# Editing a helical minibinder against 6-carboxy-5,6,7,8-tetrahydropterin synthase

The target was 6-carboxy-5,6,7,8-tetrahydropterin synthase from Alphaproteobacteria, and the binder was a 93-residue minibinder.

Target sequence: MIIYKKYFFDAAHYMPHFKKTHKYAKVHGHSYEMIIKISGNPDKKNNWIINYDEIDSIIVPIVNKLDHKTLNEISGLENPTAENIAKWFWKKIKKRIKNLTSIEIYRPRIGGCIYEGD

Starting binder: SNLSPEEKAYKRRKALESADASAKYARLMLKRLRRAGRKGDKKAARRYRKGQKVLRQIERLARKIRRDPNASTRRLDRLLDKLEKLLDPAFAQ

This is the structural model for those sequences.
Amino acid sequence: MIIYKKYFFDAAHYMPHFKKTHKYAKVHGHSYEMIIKISGNPDKKNNWIINYDEIDSIIVPIVNKLDHKTLNEISGLENPTAENIAKWFWKKIKKRIKNLTSIEIYRPRIGGCIYEGD
Amino acid sequence: SNLSPEEKAYKRRKALESADASAKYARLMLKRLRRAGRKGDKKAARRYRKGQKVLRQIERLARKIRRDPNASTRRLDRLLDKLEKLLDPAFAQ
């Protein structure tokens, strides 16, 4: 059984390997959707895999580290592709939620990355 | 920094949101550390005492920040990072 939670943040970024005159080299703001997926079986006491409030208590502070930031200035996100953002979230969340199965990063109506760990 | 009043208010609101969420998680993890310390895990007992102290500092600072729209959130952010390290699940066994 898999449960999921959605989180949203807005952040700016630039692509440092493009020439300065290229549109991607300039700072852009985007909205992001982040989805976590957690696998398991509901426990016998509460009939849930994990309490949603416990999930929020872990994830909200992590999401807020990126919200309204320039991602390139955050350690590990100097090149802030959807893939690298997903890996960044995985590293912070997996150690607190051992049955995390994926991190999904989307730019709404554009596309995204699904990362399931290495 | 040259943040607008609206941007400062938003940043403060998000820092307080993070403090509330982290405090909730911390209370759960500190309960586990206290239990392990009572069973003889001296490392867990030390982490419990340090984590509890940092949590109290966070809660007091969050109340101060709520009352003062000009208060900096930098110290709150540093305390949240310190609490995260103290409660790392890698040694909550």
């Amino acid at each position: 059984m898999i449960i999921y939670k959605k989180y949203f943040f807005d952040a700016a970024h630039y692509m440092p390997h493009f020439k300065k005159t290229h549109k991607y080299a300039k700072v852009h703001g985007h909205s992001y959707e982040m989805i976590i997926k957690i696998s398991g079986n509901p426990d016998k006491k509460n009939n849930w895999i994990i309490n949603y409030d416990e999930i929020d208590s872990i994830i909200v502070p992590i999401v807020n580290k990126l919200d309204h930031k320039t991602l390139n200035e955050i350690s590990g996100l100097e090149n802030p592709t959807a893939e690298n953002i997903a890996k960044w979230f995985w590293k912070k969340i997996k150690k607190r939620i051992k049955n995390l199965t994926s991190i999904e990063i989307y730019r709404p109506r554009i596309g995204g990355c699904i990362y399931e760990g290495d | 920094s040259n943040l607008s009043p609206e941007e400062k208010a938003y940043k403060r609101r998000k820092a307080l949101e993070s403090a509330d969420a982290s405090a909730k998680y911390a209370r759960l993890m500190l309960k586990r550390l206290r239990r392990a310390g009572r069973k003889g895990d001296k490392k867990a007992a030390r982490r419990y005492r340090k984590g509890q102290k940092v949590l109290r500092q966070i809660e007091r600072l969050a109340r101060k920040i709520r009352r003062d729209p000009n208060a900096s959130t930098r110290r709150l952010d540093r305390l949240l990072d310190k609490l995260e390290k103290l409660l790392d699940p890698a040694f909550a066994q």

All structures and binding effects described here were predicted by computation, and none was measured.

The site centered on a helical stretch of the target, running from the acidic D53 and E54, past S57 and the nonpolar I58, V60 and P61, to N64 and K65. Target D67 and H68 followed in a loop, while K95 and R96 offered positive charge from another helical segment.

Helix 1 of the binder lay along this stretch. Its Y10 met target D67 and H68, and its K14, E17 and S18 hydrogen-bonded to target N64. Farther along, binder A21, K24, Y25 and L28 covered the surface from target P61 back to D53. On helix 3, binder D81 and E84 formed salt bridges with target K65, binder D88 paired with target K95, and binder P89 rested against target R96.

Each variant was compared with the baseline, meaning the best design up to that point.

## Y25F

Replacing binder Y25 with phenylalanine reduced predicted binding, and the edit was dropped. On helix 1, the tyrosine lay against target S57, I58 and R96, and the phenylalanine touched the same residues. Only the hydroxyl had been removed. A polar tip may have suited the surroundings of target R96, but the contacts did not explain the loss.

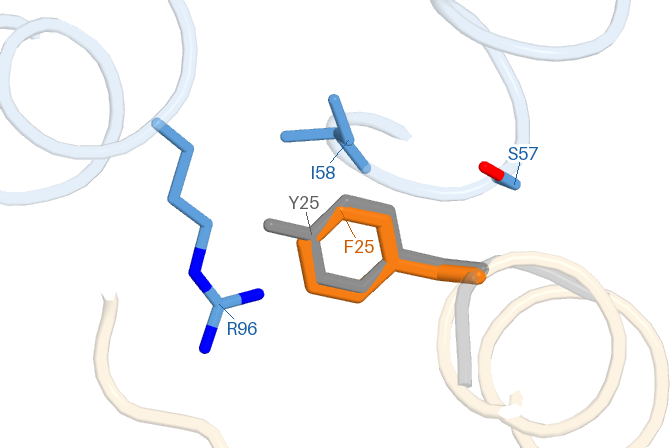
Binder edit Y25F, with the old side chain in gray, the new one in orange, and target S57, I58 and R96 in blue. Only one of the repeated predictions is pictured each time, with dashes for its possible hydrogen bonds; a bond that most other predictions lack is treated as absent in the text.

## K14Q, S18A and A21S

Together, the helix 1 edits K14Q, S18A and A21S greatly reduced predicted binding, so none was kept. In the baseline, binder K14 and S18 hydrogen-bonded to target N64, S18 also touched target P61, and binder A21 sat against target S57, V60 and P61. The variant could not be placed on the target with confidence.

Alanine at position 18 lacked the hydroxyl for a hydrogen bond, while serine at 21 brought a hydroxyl toward a largely nonpolar patch. Either could have been costly, as could losing the charge at 14, but their effects could not be separated.

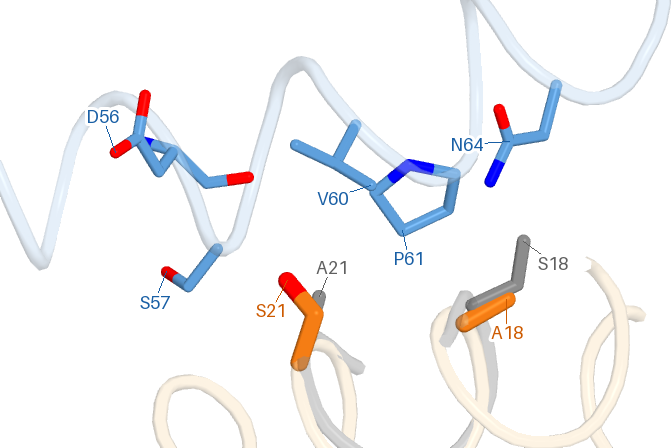
Binder edits A21S and S18A, laid onto the earlier design's pose beside target D56, S57, V60, P61 and N64.

## E17D, S22N and E84I

Predicted binding was sharply reduced by the combination of E17D, S22N and E84I, and the baseline stood. On helix 1, binder E17 had leaned on target V60 and hydrogen-bonded to N64, while binder S22 only grazed target S57 and P61. On helix 3, binder E84 had paired with target K65 and touched R96.

No reliable bound arrangement emerged for the variant. The shorter aspartate may have fallen short of its partners, asparagine may have crowded the interface, and isoleucine could not form a salt bridge. No single edit could be assigned the blame.

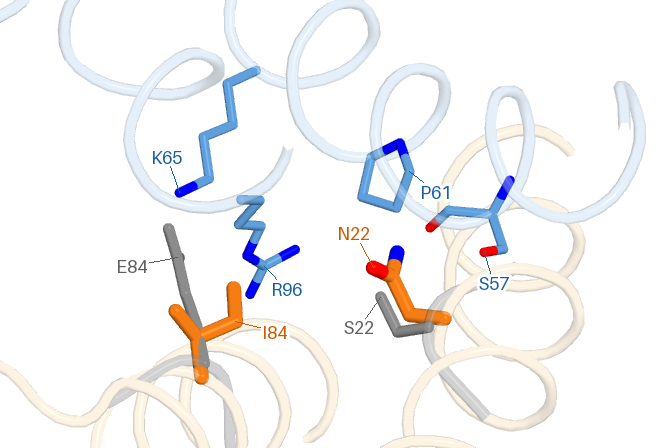
Binder edits E84I and S22N, laid onto the earlier design's pose beside target S57, P61, K65 and R96.

## A21T

The single edit A21T greatly reduced predicted binding and was discarded. The methyl group of binder A21 had nestled among target S57, V60 and P61, and with threonine there the modelled complex became uncertain. Threonine branches close to the backbone, adds a hydroxyl and favors helices less than alanine does. A likely reading is that the two helices approached too closely here to accept the extra atoms.

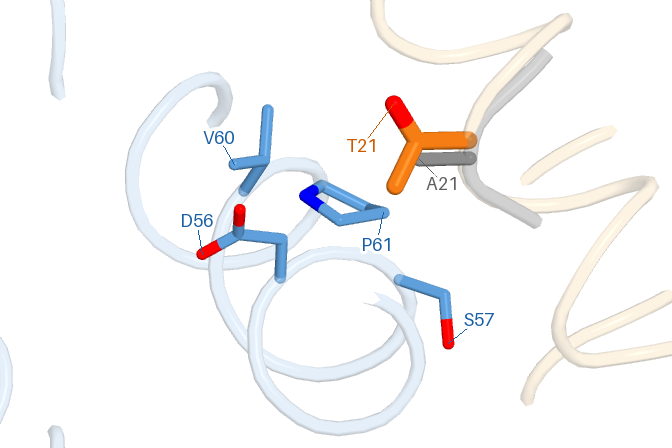
Binder edit A21T with target D56, S57, V60 and P61.

## E17Q

With E17Q, predicted binding was essentially unchanged, and the baseline kept its glutamate. Binder Q17 lay on target V60 and hydrogen-bonded to N64, just as E17 had. Glutamine has nearly the same shape as glutamate but is neutral, which suggested that reach and a polar tip mattered more here than charge.

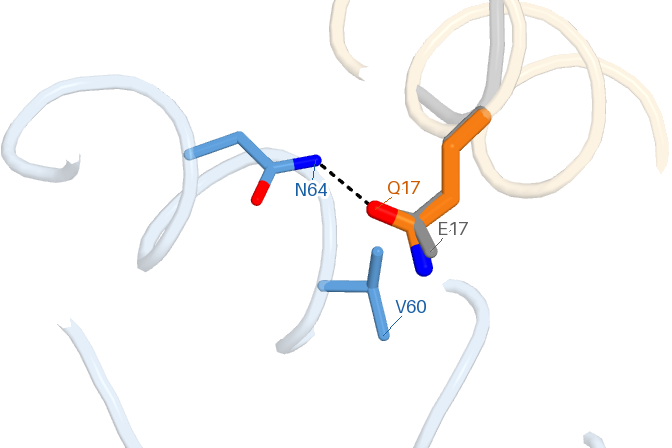
Binder edit E17Q with target V60 and N64.

## D81W

Putting tryptophan in place of binder D81 reduced predicted binding, so aspartate stayed. This helix 3 residue had formed a salt bridge with target K65, whereas the tryptophan found no lasting partner on the target. The larger side chain apparently gave up a charge pair and supplied no packing in return.

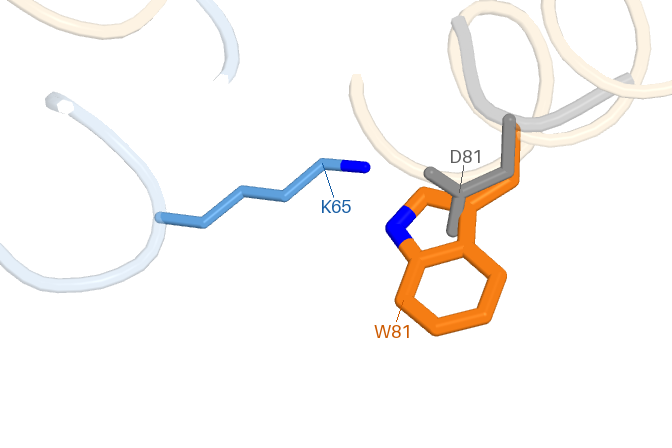
Binder edit D81W with target K65.

## S18Y

A large reduction in predicted binding followed S18Y, which was set aside. Binder S18 had fitted against target P61 while hydrogen-bonding to N64, and the tyrosine variant had no dependable placement. Both residues carry a hydroxyl, but tyrosine holds it at the far end of a rigid ring. That ring probably did not fit between the helices, and its hydroxyl would have been poorly placed to replace the serine's.

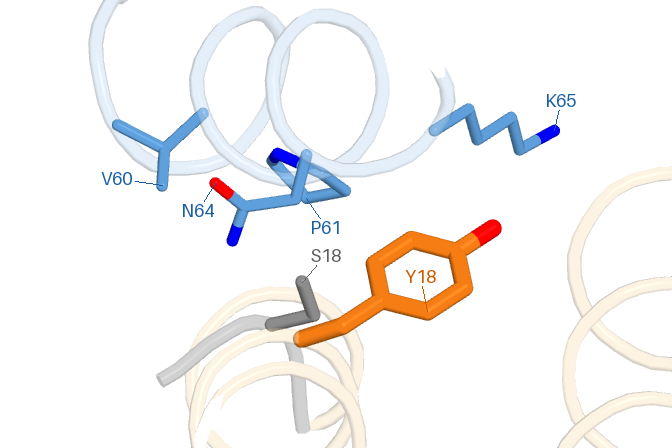
Binder edit S18Y with target V60, P61, N64 and K65.

## E17F

Changing binder E17 to phenylalanine strongly reduced predicted binding, and the baseline was retained. The glutamate had contacted target V60 and N64, but the variant gave no convincing complex. A ring might seem a good neighbor for valine, yet it could not keep the hydrogen bond to N64 and may have been too broad. Since glutamine had been tolerated, lost polarity or added bulk was a likelier cause than lost charge.

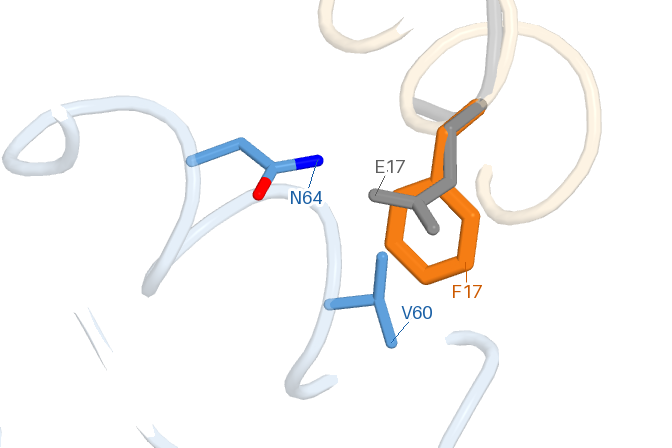
Binder edit E17F, laid onto the earlier design's pose beside target V60 and N64.

## Y25F, L28I and K39R

The variant carrying Y25F, L28I and K39R, all on helix 1, showed reduced predicted binding and was not carried forward. Binder F25 kept the contacts with target S57, I58 and R96, and binder I28 touched target E54 as leucine had. Neither lysine nor arginine at binder position 39 engaged the target consistently.

The contacts offered no explanation. Y25F alone had already caused a reduction on this baseline, so it may have accounted for the result, leaving the effects of the other edits unknown.

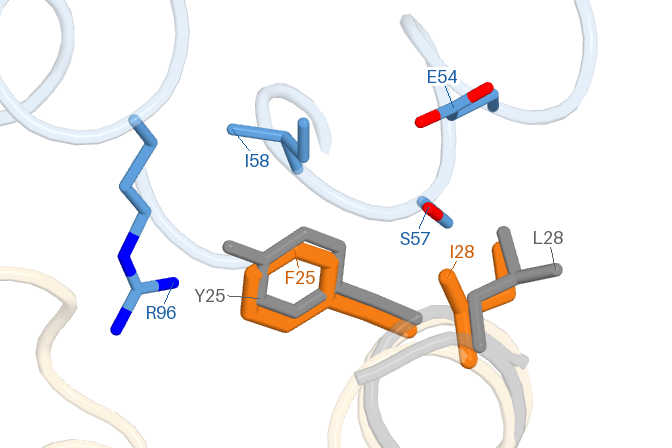
Binder edits Y25F and L28I with target E54, S57, I58 and R96.

## E84R

Reversing a helix 3 charge with E84R greatly reduced predicted binding, and the edit was rejected. Binder E84 had formed a salt bridge with target K65 and lain against R96. With arginine, the binder's position on the target could no longer be established. The edit probably turned attraction into repulsion in an area where target K65, K92 and R96 all carried positive charge.

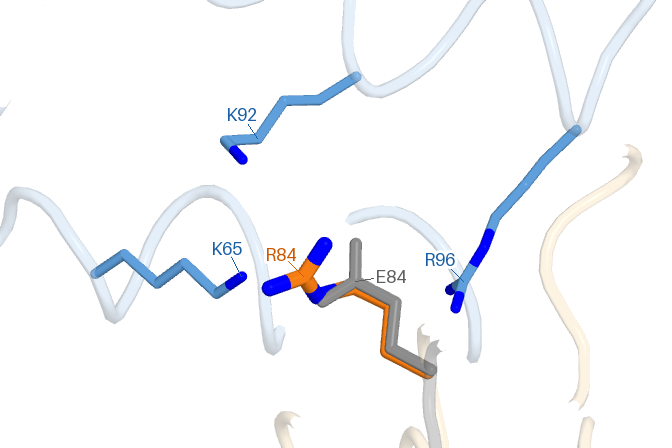
Binder edit E84R, laid onto the earlier design's pose beside target K65, K92 and R96.

## M29V, K50Q and F91L

Predicted binding improved with M29V, K50Q and F91L, and this variant became the baseline. The edits lay on binder helices 1, 2 and 3, respectively, and none of these positions held a steady contact with the target before or after. Elsewhere, binder D88 gained packing against its salt-bridge partner, target K95.

The edits may have changed how the binder's helices settled together and so how helix 3 met the target. That remained an inference, and the gain could be credited only to the set as a whole.

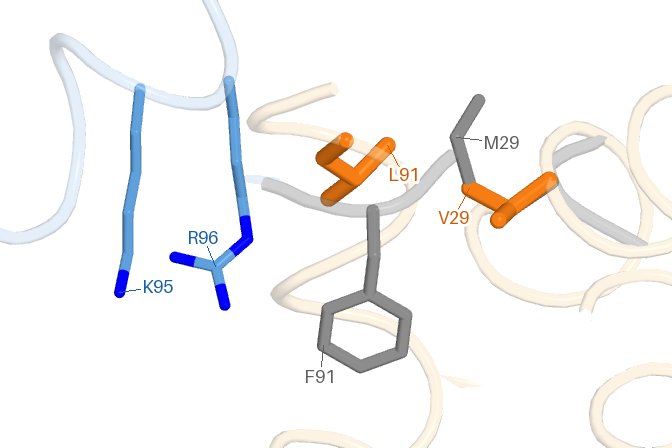
Binder edits F91L and M29V with target K95 and R96, the old binder laid onto the new pose.

## R12Q

R12Q left predicted binding about the same as in the new baseline and was not adopted. Although binder position 12 belonged to helix 1, neither arginine nor glutamine there made a persistent contact with the target. Its charge appeared to contribute little, despite the interface residues nearby in the sequence.

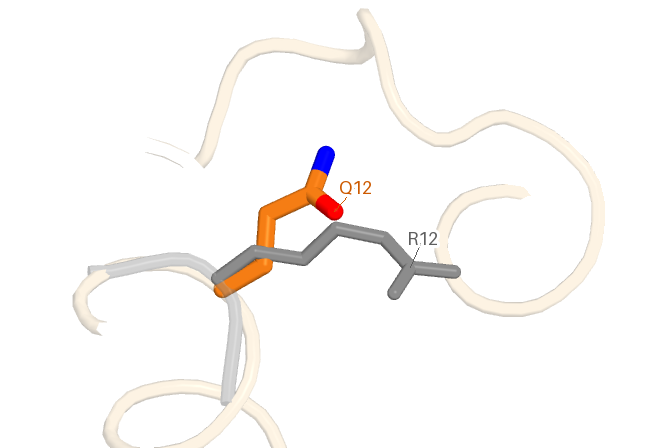
Binder edit R12Q, with no target residue near enough to be drawn.

## A92N

Predicted binding was effectively unchanged by A92N, so alanine remained. Binder position 92, at the end of helix 3, had no stable target contact with either side chain. Elsewhere, binder E84 gained a salt bridge with target K92, and binder P89 came to rest against target K95. Additional contacts in a model thus did not guarantee better predicted binding.

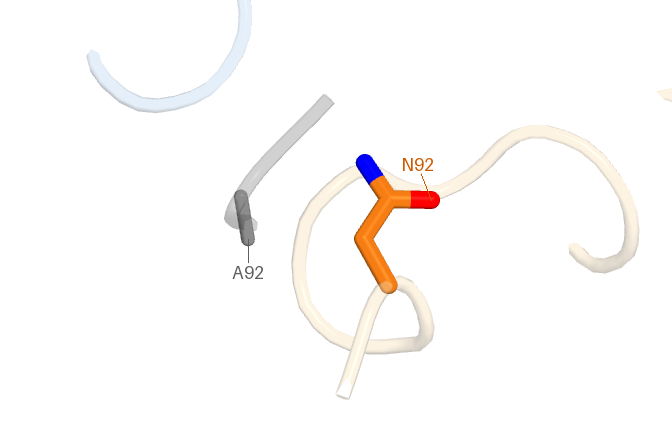
Binder edit A92N, with the old binder laid onto the new pose and no target residue near enough to be drawn.

## P89A

Replacing binder P89 with alanine improved predicted binding, and the edit joined the baseline. The proline had touched target R96 in the starting design, but by this stage it had no steady target contact, and the alanine had none either. Binder E84, meanwhile, gained a salt bridge with target K92 and lost one it had by then formed with target R96.

Proline lacks the backbone hydrogen that helical hydrogen bonding needs, whereas alanine strongly favors a helix. The edit may therefore have made the end of helix 3 more regular and positioned its acidic residues better. The K92 bridge alone was a doubtful explanation, since it had also appeared with A92N without benefit.

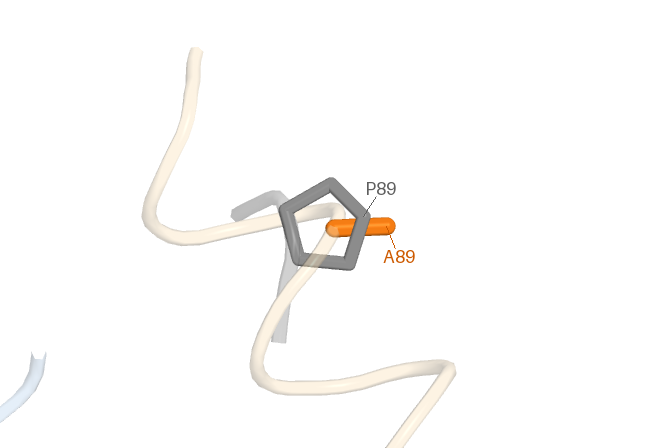
Binder edit P89A, with no target residue near enough to be drawn.

## R35Q

The edit R35Q made no appreciable difference to predicted binding and was left out. Binder position 35 lay on helix 1 beyond the segment that covered the site, and neither residue there held on to the target. As at position 12, the positive charge seemed dispensable.

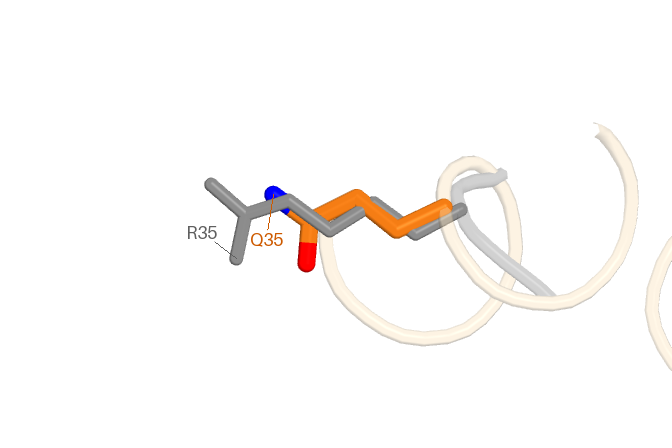
Binder edit R35Q, with no target residue near enough to be drawn.

## Y25F on the current baseline

When Y25F was tried on this baseline, predicted binding was roughly unchanged, and tyrosine was retained. Either ring at binder position 25 again lay against target S57, I58 and R96. The same edit had reduced predicted binding in the starting design, so its effect seemed to depend on the rest of the binder, although these contacts did not show why.

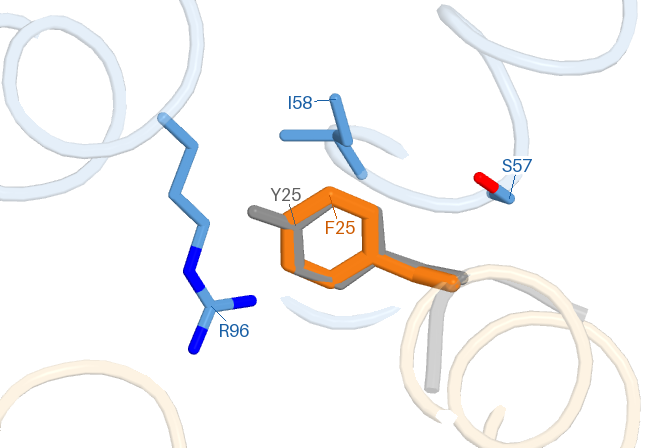
Binder edit Y25F with target S57, I58 and R96.

## E17Q on the current baseline

Repeating E17Q left predicted binding about level, and the baseline did not change. Glutamine at binder position 17 preserved both the packing against target V60 and the hydrogen bond to N64. Agreement across two backgrounds strengthened the inference that this position did not need a negative charge.

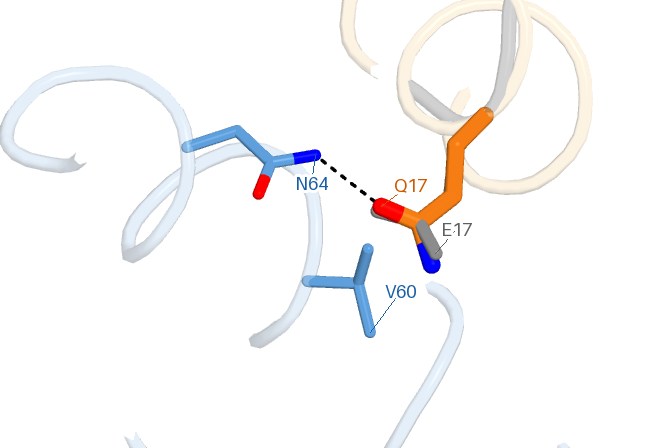
Binder edit E17Q with target V60 and N64.

## The resulting design

The best design carried M29V, K50Q, P89A and F91L. Its predicted binding was greatly improved over the start, and its interface was modelled with confidence.

Final binder: SNLSPEEKAYKRRKALESADASAKYARLVLKRLRRAGRKGDKKAARRYRQGQKVLRQIERLARKIRRDPNASTRRLDRLLDKLEKLLDAALAQ

Helix 1 kept most of its original contacts, although binder K14 now formed a salt bridge with target D67 in place of its bonds to N64, and binder K24 no longer paired with target D53. On helix 3, binder E84 bridged to target K65 and K92, binder D88 bridged to target K95 and R96, and binder L91 had come to lie against target R96.

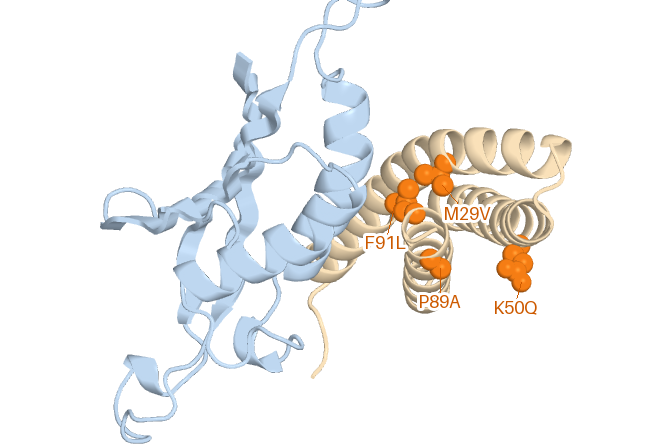
The whole final complex, with the target in pale blue, the binder in pale orange and the side chains that differ from the start as orange spheres.

## What this target wants from a binder

The predictions favored a helix lying close against target S57, V60, P61 and N64, with small side chains at its center: alanine at binder position 21 and serine at 18. Position 17 suited a long side chain able to hydrogen-bond, either glutamate or glutamine. At 25, an aromatic ring covered target S57, I58 and R96, with tyrosine the safer choice across backgrounds. Binder Y10, K14, K24 and L28 extended this face, though none was tested alone.

On helix 3, the predictions favored acidic residues at binder positions 81 and 84, facing the target's lysines. Binder D88, which was never edited, added pairing with target K95 and R96. The edits to avoid were larger side chains at 18 or 21, an aromatic ring at 17 or 81, and a positive charge at 84.

The predicted gains came from keeping these contact residues and editing around them, with alanine replacing proline at binder position 89 and with M29V, K50Q and F91L taken together.